Q: What is the target?

A: It is an SRPBCC domain-containing protein from Bacteroidota, possibly just one domain of it. The binder is a nanobody of 122 residues.

Q: These are the two chains, each numbered sequentially rather than by an antibody scheme.

Target: MKNFDWTSFTKRIAIKSSLPEIYEAWTVAANLEKWFLERVVFQVNDNLIEHTEPAKEGITYNWYWYLEATPMNGEILSANGKDFFQFTFEGSSLVDVKLSTLDEYVIVELRHYNIPQDDNSKQHIRLGCSNGWAFYLHNLKSVYEGGIDLRNKDPKLGVMINN

Starting nanobody: QVQLQESGGGLVQAGGSLRLSCAKSGRTFRVHFMGWFRQAPGKEREFVAAINLLFGFTNYADSVKGRFTILRDKGMNTAYLQMNSLEPEDTAVYYCAAGGRFFFTEERVAFWGQGTQVTVSS

Co-folded model of the target and the binder:
Amino acid sequence: MKNFDWTSFTKRIAIKSSLPEIYEAWTVAANLEKWFLERVVFQVNDNLIEHTEPAKEGITYNWYWYLEATPMNGEILSANGKDFFQFTFEGSSLVDVKLSTLDEYVIVELRHYNIPQDDNSKQHIRLGCSNGWAFYLHNLKSVYEGGIDLRNKDPKLGVMINN
Amino acid sequence: QVQLQESGGGLVQAGGSLRLSCAKSGRTFRVHFMGWFRQAPGKEREFVAAINLLFGFTNYADSVKGRFTILRDKGMNTAYLQMNSLEPEDTAVYYCAAGGRFFFTEERVAFWGQGTQVTVSS
């Protein structure tokens, strides 16, 4: 596959909501816990950010998914308060979340990029996170359009696509 | 808690084969990867092989490529390391390791087995 881009991918989803509501779905710890994470810790210089306060540029995170023994740790690199949020994800690779509106929809455009090209990164980040982001963006849509949280929280089920 | 139980180590002559087995028990946390690290006396523990339990992707250290094969059972609770064409340099304690959803590196290993000795004689 000579034209396959191993270093980046883009996902788009349309959600019937408002731009401020979706911005805070990504930037407020209490809201992230509704669709993406079991537990969110945001902090700056070892001081915890209030669970309902939007994340800002320069803070660090510890992100815990359901049934995962260890968190992902990273940094919020940009947060403009309106329609753009950028963070580190899977080490040095980057995620941009860009929001726009079309009629009753907020369009979420997620770009995951700066992905290293060693075999582990291709498998785990380019392919693995691509699948993971597809699920979590669908869960964001489900939760914010009045549906159910689709995440598997039952340890008896093992590894599923909806974690 | 997740617990890992290795088996299958032992003494083998150079050129021979062994098959290691690692069984995972416990249900508190999910395990996305299983694999092995090994540690020879006086050396740092090094990566050998890993398998993604859901998708089946495998990774190998360069020193074992073509000689070792990692496999998983369909229940996703047991990993196997088939070690062929063994060399004296493969002598080490082999540790089963299991990790969460991230890269399978020593820093990201969440659970370790007790280790099993593999000795390859000339």
């Amino acid at each position: 596959m000579k034209n396959f881009d191993w270093t980046s991918f883009t996902k788009r989803i349309a959600i019937k909501s408002s731009l401020p509501e979706i911005y805070e779905a990504w930037t407020v710890a209490a809201n992230l816990e509704k669709w993406f994470l079991e537990r969110v810790v945001f902090q700056v210089n070892d001081n915890l950010i209030e669970h309902t306060e939007p994340a800002k540029e320069g803070i660090t995170y510890n992100w815990y998914w359901y049934l995962e023994a260890t968190p992902m740790n990273g940094e919020i690199l940009s947060a403009n308060g309106k329609d753009f949020f950028q963070f580190t994800f899977e080490g040095s690779s980057l995620v941009d979340v860009k929001l726009s509106t079309l009629d009753e929809y907020v369009i979420v455009e997620l770009r995951h990029y700066n992905i290293p090209q060693d075999d582990n990164s291709k498998q785990h980040i380019r392919l693995g996170c691509s699948n993971g982001w597809a699920f979590y963006l669908h869960n964001l849509k489900s939760v914010y359009e009045g549906g159910i949280d689709l995440r598997n929280k039952d340890p008896k089920l093992g590894v599923m696509i909806n974690n | 808690q997740v617990q890992l139980q290795e088996s299958g180590g032992g003494l083998v002559q150079a050129g021979g084969s062994l098959r290691l087995s690692c069984a995972k028990s416990g249900r508190t946390f999910r395990v996305h990867f299983m694999g092995w690290f090994r540690q020879a006396p006086g050396k740092e523990r090094e990566f050998v092989a890993a398998i993604n339990l859901l998708f089946g992707f495998t990774n190998y250290a360069d020193s074992v490529k073509g000689r070792f094969t990692i496999l998983r059972d369909k229940g996703m609770n047991t990993a196997y390391l088939q070690m062929n064409s063994l060399e004296p340099e493969d002598t080490a304690v082999y540790y089963c390791a299991a990790g969460g959803r991230f890269f399978f590196t020593e820093e990201r290993v969440a659970f370790w087995g007790q280790g099993t000795q593999v000795t390859v004689s000339s």

Where do they meet?

A: The site includes a target loop from W65 to A69, strand residues M72 and E90, a helical stretch from N120 to I125, and V159 and N163 near the C-terminus. All structures and outcomes here come from computation, not from experiment. Each step is compared with the reference, the best design up to that point.

Q: What does F102L do in the binder's CDR3?

A: F102 rests against the target's W65, M72 and E90. The calculation disfavors leucine. The variant cannot be placed reliably on the target, so there are no new contacts to explain why.

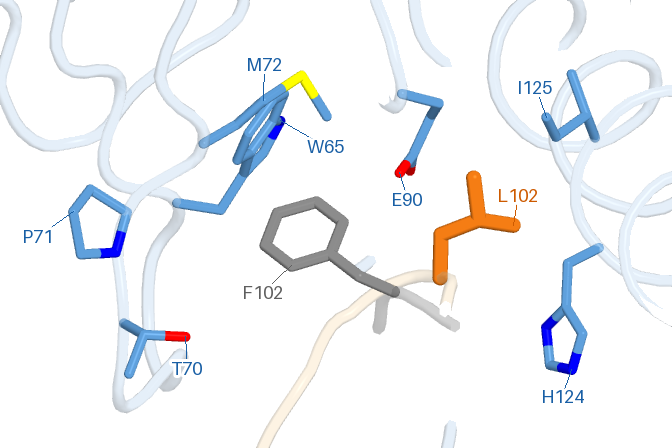
F102L near target W65, M72 and E90, with the old side chain gray, the new one orange and target residues blue. The close-ups each come from a single predicted structure, whose polar contacts are dashed; the text follows the consensus of the predictions, so the two can differ.

Q: What about R30F, in CDR1?

A: R30 forms a salt bridge with target E68, hydrogen-bonds to N163, and lies along L67, pairing with it backbone to backbone. The variant scores about level with the reference, which stays. F30 touches only L67. Hydrophobic contact may offset the lost polar bonds, or those bonds may contribute little.

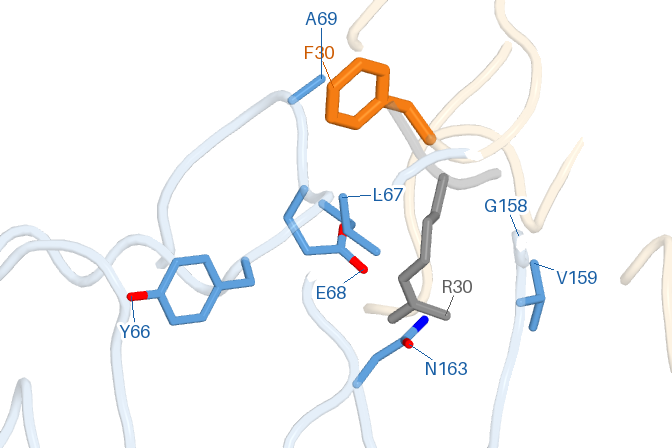
R30F beside target L67, E68 and N163.

Q: And R101Q, in CDR3?

A: R101 leans on target W65 and E68, with a backbone hydrogen bond to E68. Glutamine is predicted to weaken binding, and no dependable pose emerges. A long, positive side chain plausibly suits a spot between a tryptophan ring and a carboxylate better than a shorter, neutral one.

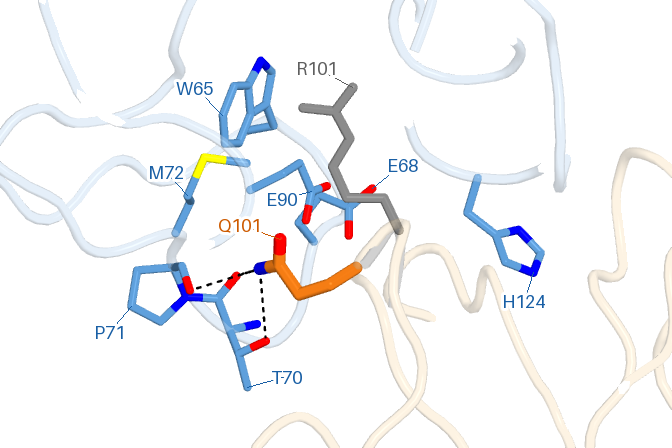
R101Q with target W65 and E68.

Q: How does F102Y fare?

A: It adds a hydroxyl to the ring that meets target W65, M72 and E90. This variant is less likely to bind, by the model. Its position on the target is uncertain, but evidently keeping an aromatic ring is not enough.

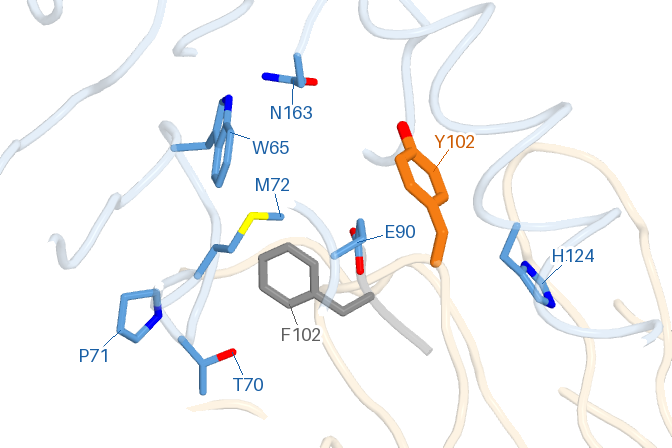
F102Y among target W65, M72 and E90.

Q: What happens with N59L, R101N and F102Y together?

A: N59, in CDR2, hydrogen-bonds to target N120, while R101 meets W65 and E68, and F102 meets W65, M72 and E90. The combination scores below the reference and has no trustworthy pose. F102Y is disfavored alone, and R101N removes the same charge as R101Q, so the result says little about N59L.

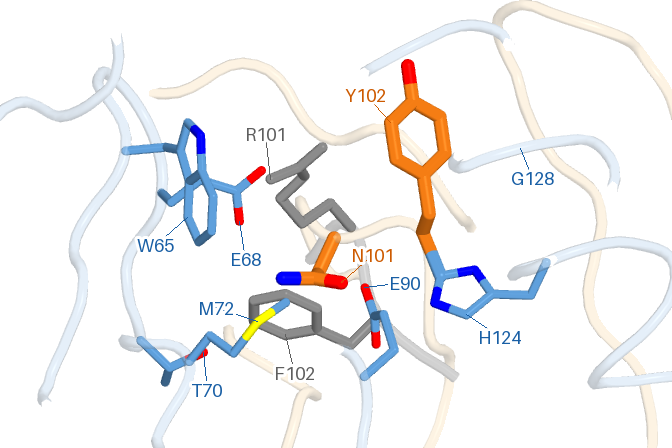
F102Y and R101N near target W65, E68, M72 and E90.

Q: What does H32R do in CDR1?

A: H32 hydrogen-bonds to target E68 and touches V159. The arginine variant is expected to be a weaker binder, and the model cannot settle where it sits. Although a positive charge might seem apt beside E68, arginine may be too long for the space histidine occupies.

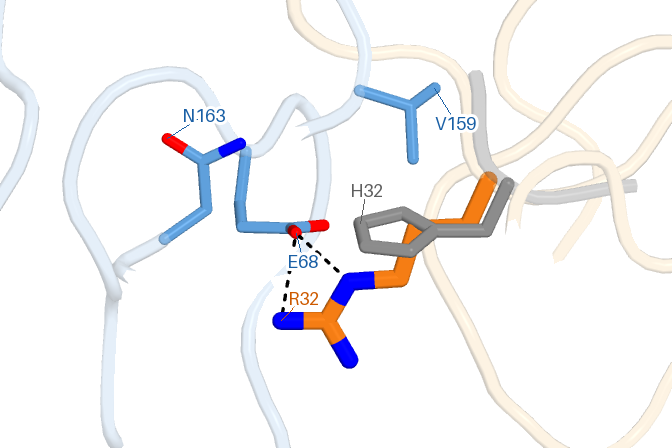
H32R with target E68, V159 and N163.

Q: And L54F, in CDR2?

A: L54 makes a hydrophobic contact with target V159. Phenylalanine is disfavored by the calculation. With no reliable pose, one can only suggest that a broad, rigid ring fits there less well than leucine.

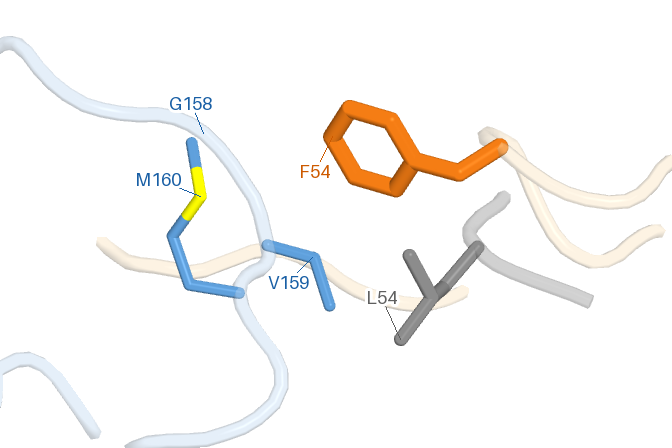
L54F beside target G158, V159 and M160.

Q: What about F102I?

A: A branched aliphatic side chain replaces the ring against target W65, M72 and E90. It is predicted to weaken binding. As with leucine and tyrosine, the pose is unresolved and the cause unclear.

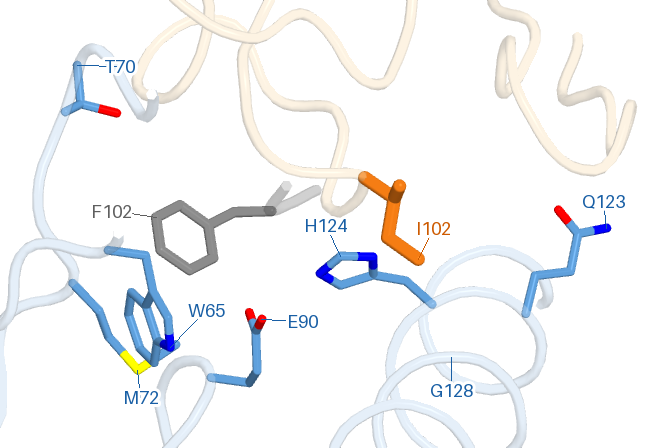
F102I laid onto the earlier design's pose, near target W65, M72 and E90.

Q: And the neighboring substitution, F103I?

A: F103 spreads over N120, S121, H124 and I125 on the target helix. Isoleucine is favored by the calculation, and this design becomes the reference. In this prediction I103 keeps only the contact with I125. A smaller side chain may let CDR3 settle more comfortably against the helix, even while touching less of it.

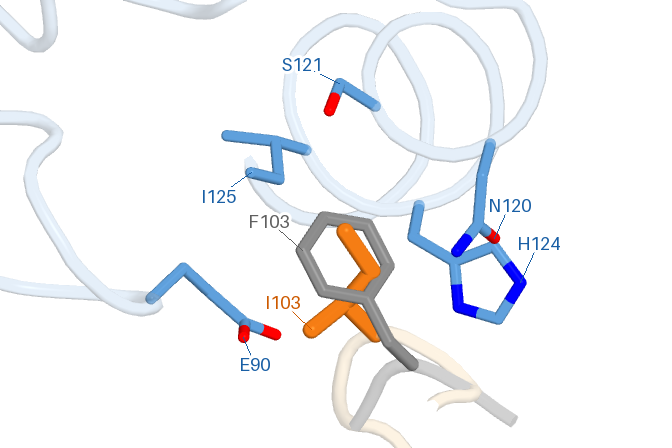
F103I with target N120, S121, H124 and I125.

Q: With I103 in place, what does A110L do?

A: A110, in CDR3, only grazes target A69. Leucine is predicted to weaken binding greatly, and the complex has no convincing arrangement. The larger side chain may crowd the target loop or disturb the shape of CDR3 itself.

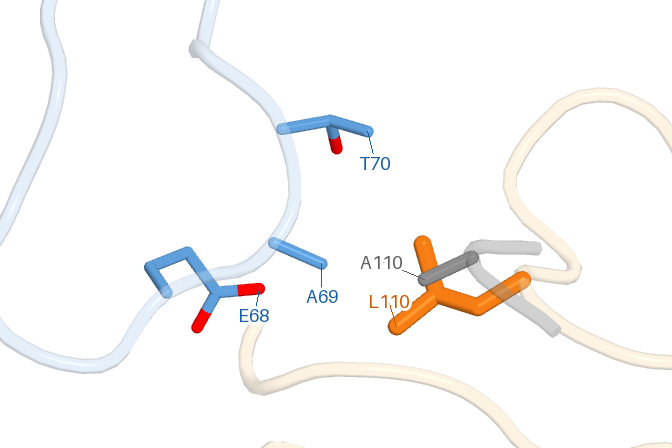
A110L near target E68, A69 and T70.

Q: How about R108N, also in CDR3?

A: In the reference, R108 forms a salt bridge with target E90. The variant scores below it. N108 makes no lasting contact with the target. Elsewhere, binder F102 gains contact with H124, but R30 loses a hydrogen bond to the N152 backbone and R101 loses its hold on N163. The charge pair may help position the binder as a whole.

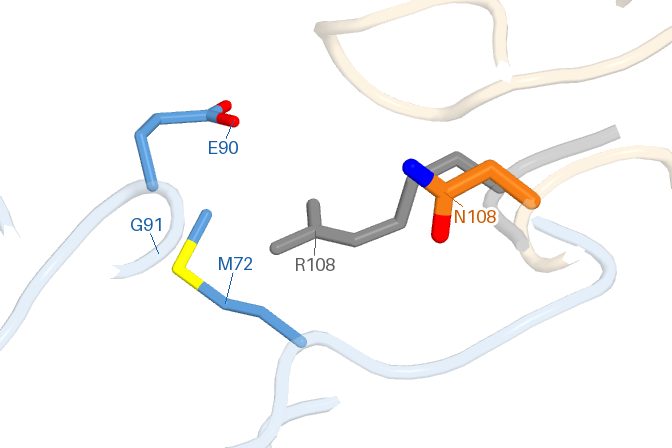
R108N near target M72, E90 and G91.

Q: What does F102G do?

A: It removes the side chain lying against target W65, M72 and E90, at a residue whose backbone now also hydrogen-bonds to H124. Glycine is predicted to strengthen binding and joins I103 in the reference.

G102 just brushes E90 and H124. Binder R101 gains a backbone hydrogen bond to E68 while losing N163, and F33 loses contact with H124. Glycine may relieve crowding or allow a backbone shape that other residues resist. That would fit leucine, isoleucine and tyrosine offering no gain, though they are assessed beside F103 rather than I103.

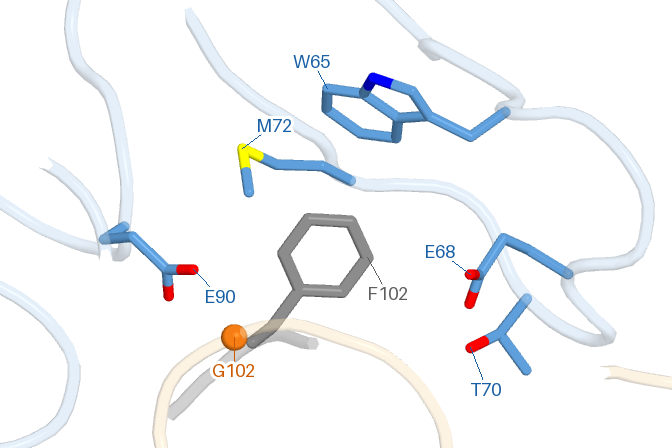
F102G with target W65, E68, M72 and E90.

Q: What about N59S, I103Q and F104V together?

A: In the reference, N59 hydrogen-bonds to target Q123. I103 is now modelled against N120, S121, H124 and I125, with a backbone hydrogen bond to E90. F104 touches H124 and bonds to N120 through its backbone. The variant is expected to be a stronger binder, and all three substitutions carry forward.

S59 hydrogen-bonds to H124 and touches D119 and Q123. Q103 keeps the E90 bond and I125 contact and adds a hydrogen bond to S121, while V104 preserves what F104 does. Elsewhere, binder H32, F55 and F57 gain contacts with E68, I161 and G128 respectively, and R101 loses its backbone bond to E68. Less bulk and well-placed polar groups seem to suit this largely polar helix, but no single substitution can take the credit.

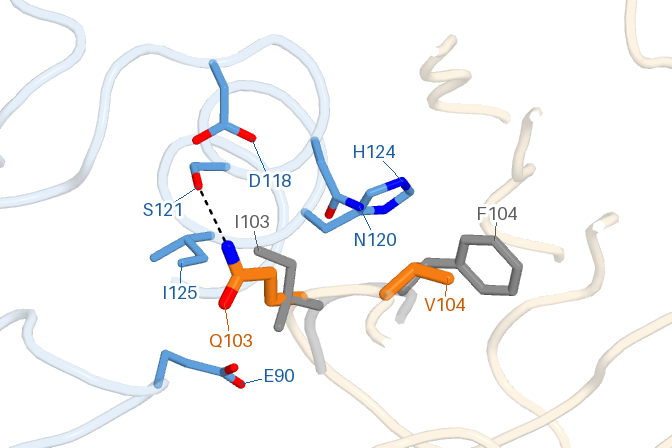
I103Q and F104V with target E90, N120, S121, H124 and I125.

Q: And G102W on this reference?

A: G102 has only faint contact with target E90 and H124. With tryptophan, the design is less likely to bind, by the model. W102 reaches W65, M72, F89, E90 and C129, while binder H32 loses its close packing with E68. Filling this space may nudge the rest of the interface out of place, consistent with the preference for glycine.

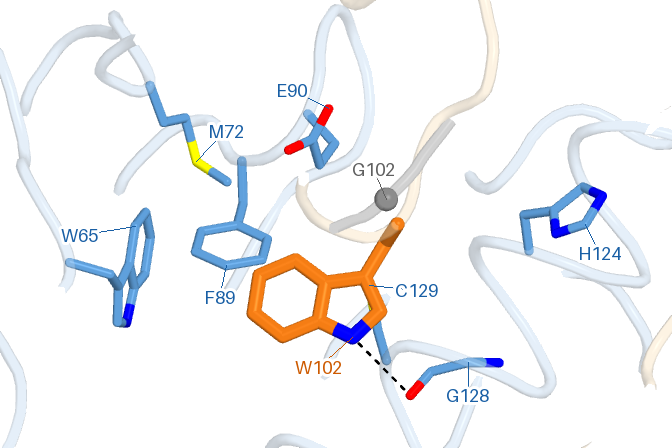
G102W among target W65, M72, F89, E90 and C129.

Q: What happens with R30T, S59Q and G100H?

A: R30 pairs with the backbone of target L67, hydrogen-bonds to N163 and the N152 backbone, and lies against G158 and V159. S59 bonds to H124 beside D119 and Q123, and G100, in CDR3, skims E68. This combination scores far below the reference.

T30 retains only the L67 backbone bond and the V159 contact. Q59 bonds to N120 and H124, and H100 presses on E68 and bonds to the A69 backbone. Binder G102 and Q103 gain contacts with the helix, but H32 loses its E68 hydrogen bond and N163 contact, and F55 loses I161. H100 may compete with H32 for E68. The blame cannot be assigned, particularly since R30F shows that losing that arginine can be tolerated.

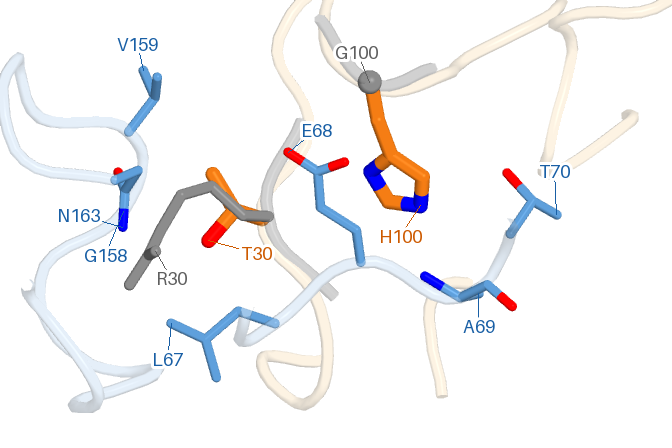
R30T and G100H near target L67, E68, A69, V159 and N163.

Q: What about R27K, in CDR1?

A: R27 makes glancing contact with target P155 and K156. Predicted binding is essentially unchanged, so R27 stays. K27 just reaches P155, and exchanging one positive residue for another at the rim probably matters little.

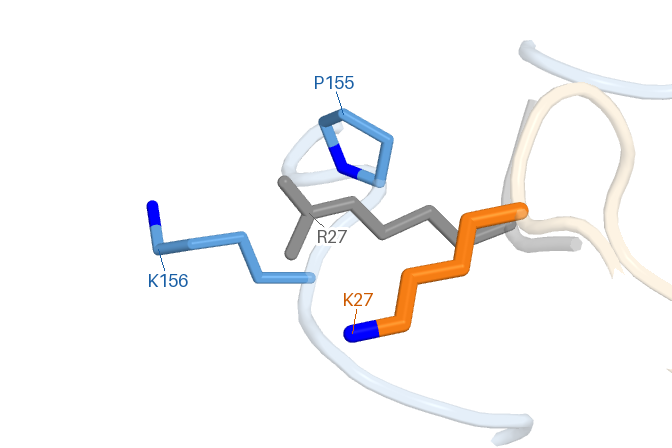
R27K beside target P155 and K156.

Q: Which design comes out best overall?

A: The one carrying N59S, F102G, F103Q (by way of isoleucine) and F104V. It is expected to be a much stronger binder than the start, although its predicted interface is only moderately confident.

Its sequence: QVQLQESGGGLVQAGGSLRLSCAKSGRTFRVHFMGWFRQAPGKEREFVAAINLLFGFTSYADSVKGRFTILRDKGMNTAYLQMNSLEPEDTAVYYCAAGGRGQVTEERVAFWGQGTQVTVSS

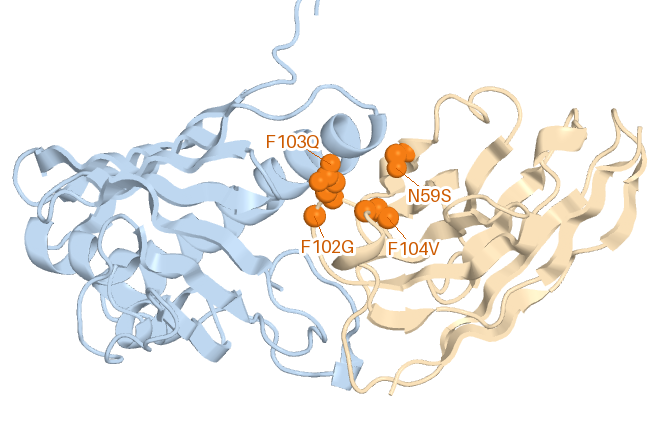
The final complex, with the target pale blue, the binder pale orange and side chains that differ from the start as orange spheres.

Q: So what does this target want from a binder?

A: Around target W65 to A69, the predictions favor keeping histidine at binder position 32 and arginine at 101, both engaging E68, with F29 and F111 against the loop. R30 pairs with L67, though phenylalanine is tolerated there in the starting design. The target's V159 to I161 stretch takes hydrophobic contacts from L54 and F55, with leucine preferred over phenylalanine at 54. Arginine is favored over asparagine at 108, within reach of E90.

Along the target helix, the predictions favor S59, Q103 and V104 as a set, supplying side-chain and backbone hydrogen bonds. F57 lies alongside, and framework residues Y60 and K65 bond to target D119. Position 102 does best as glycine.

The calculations argue against extra bulk at 32, 54, 102 and 110, removing the charge at 101 or 108, and combining T30, Q59 and H100. On this surface they favor a trimmer CDR3 tip over large aromatic side chains, even when those touch more of the target.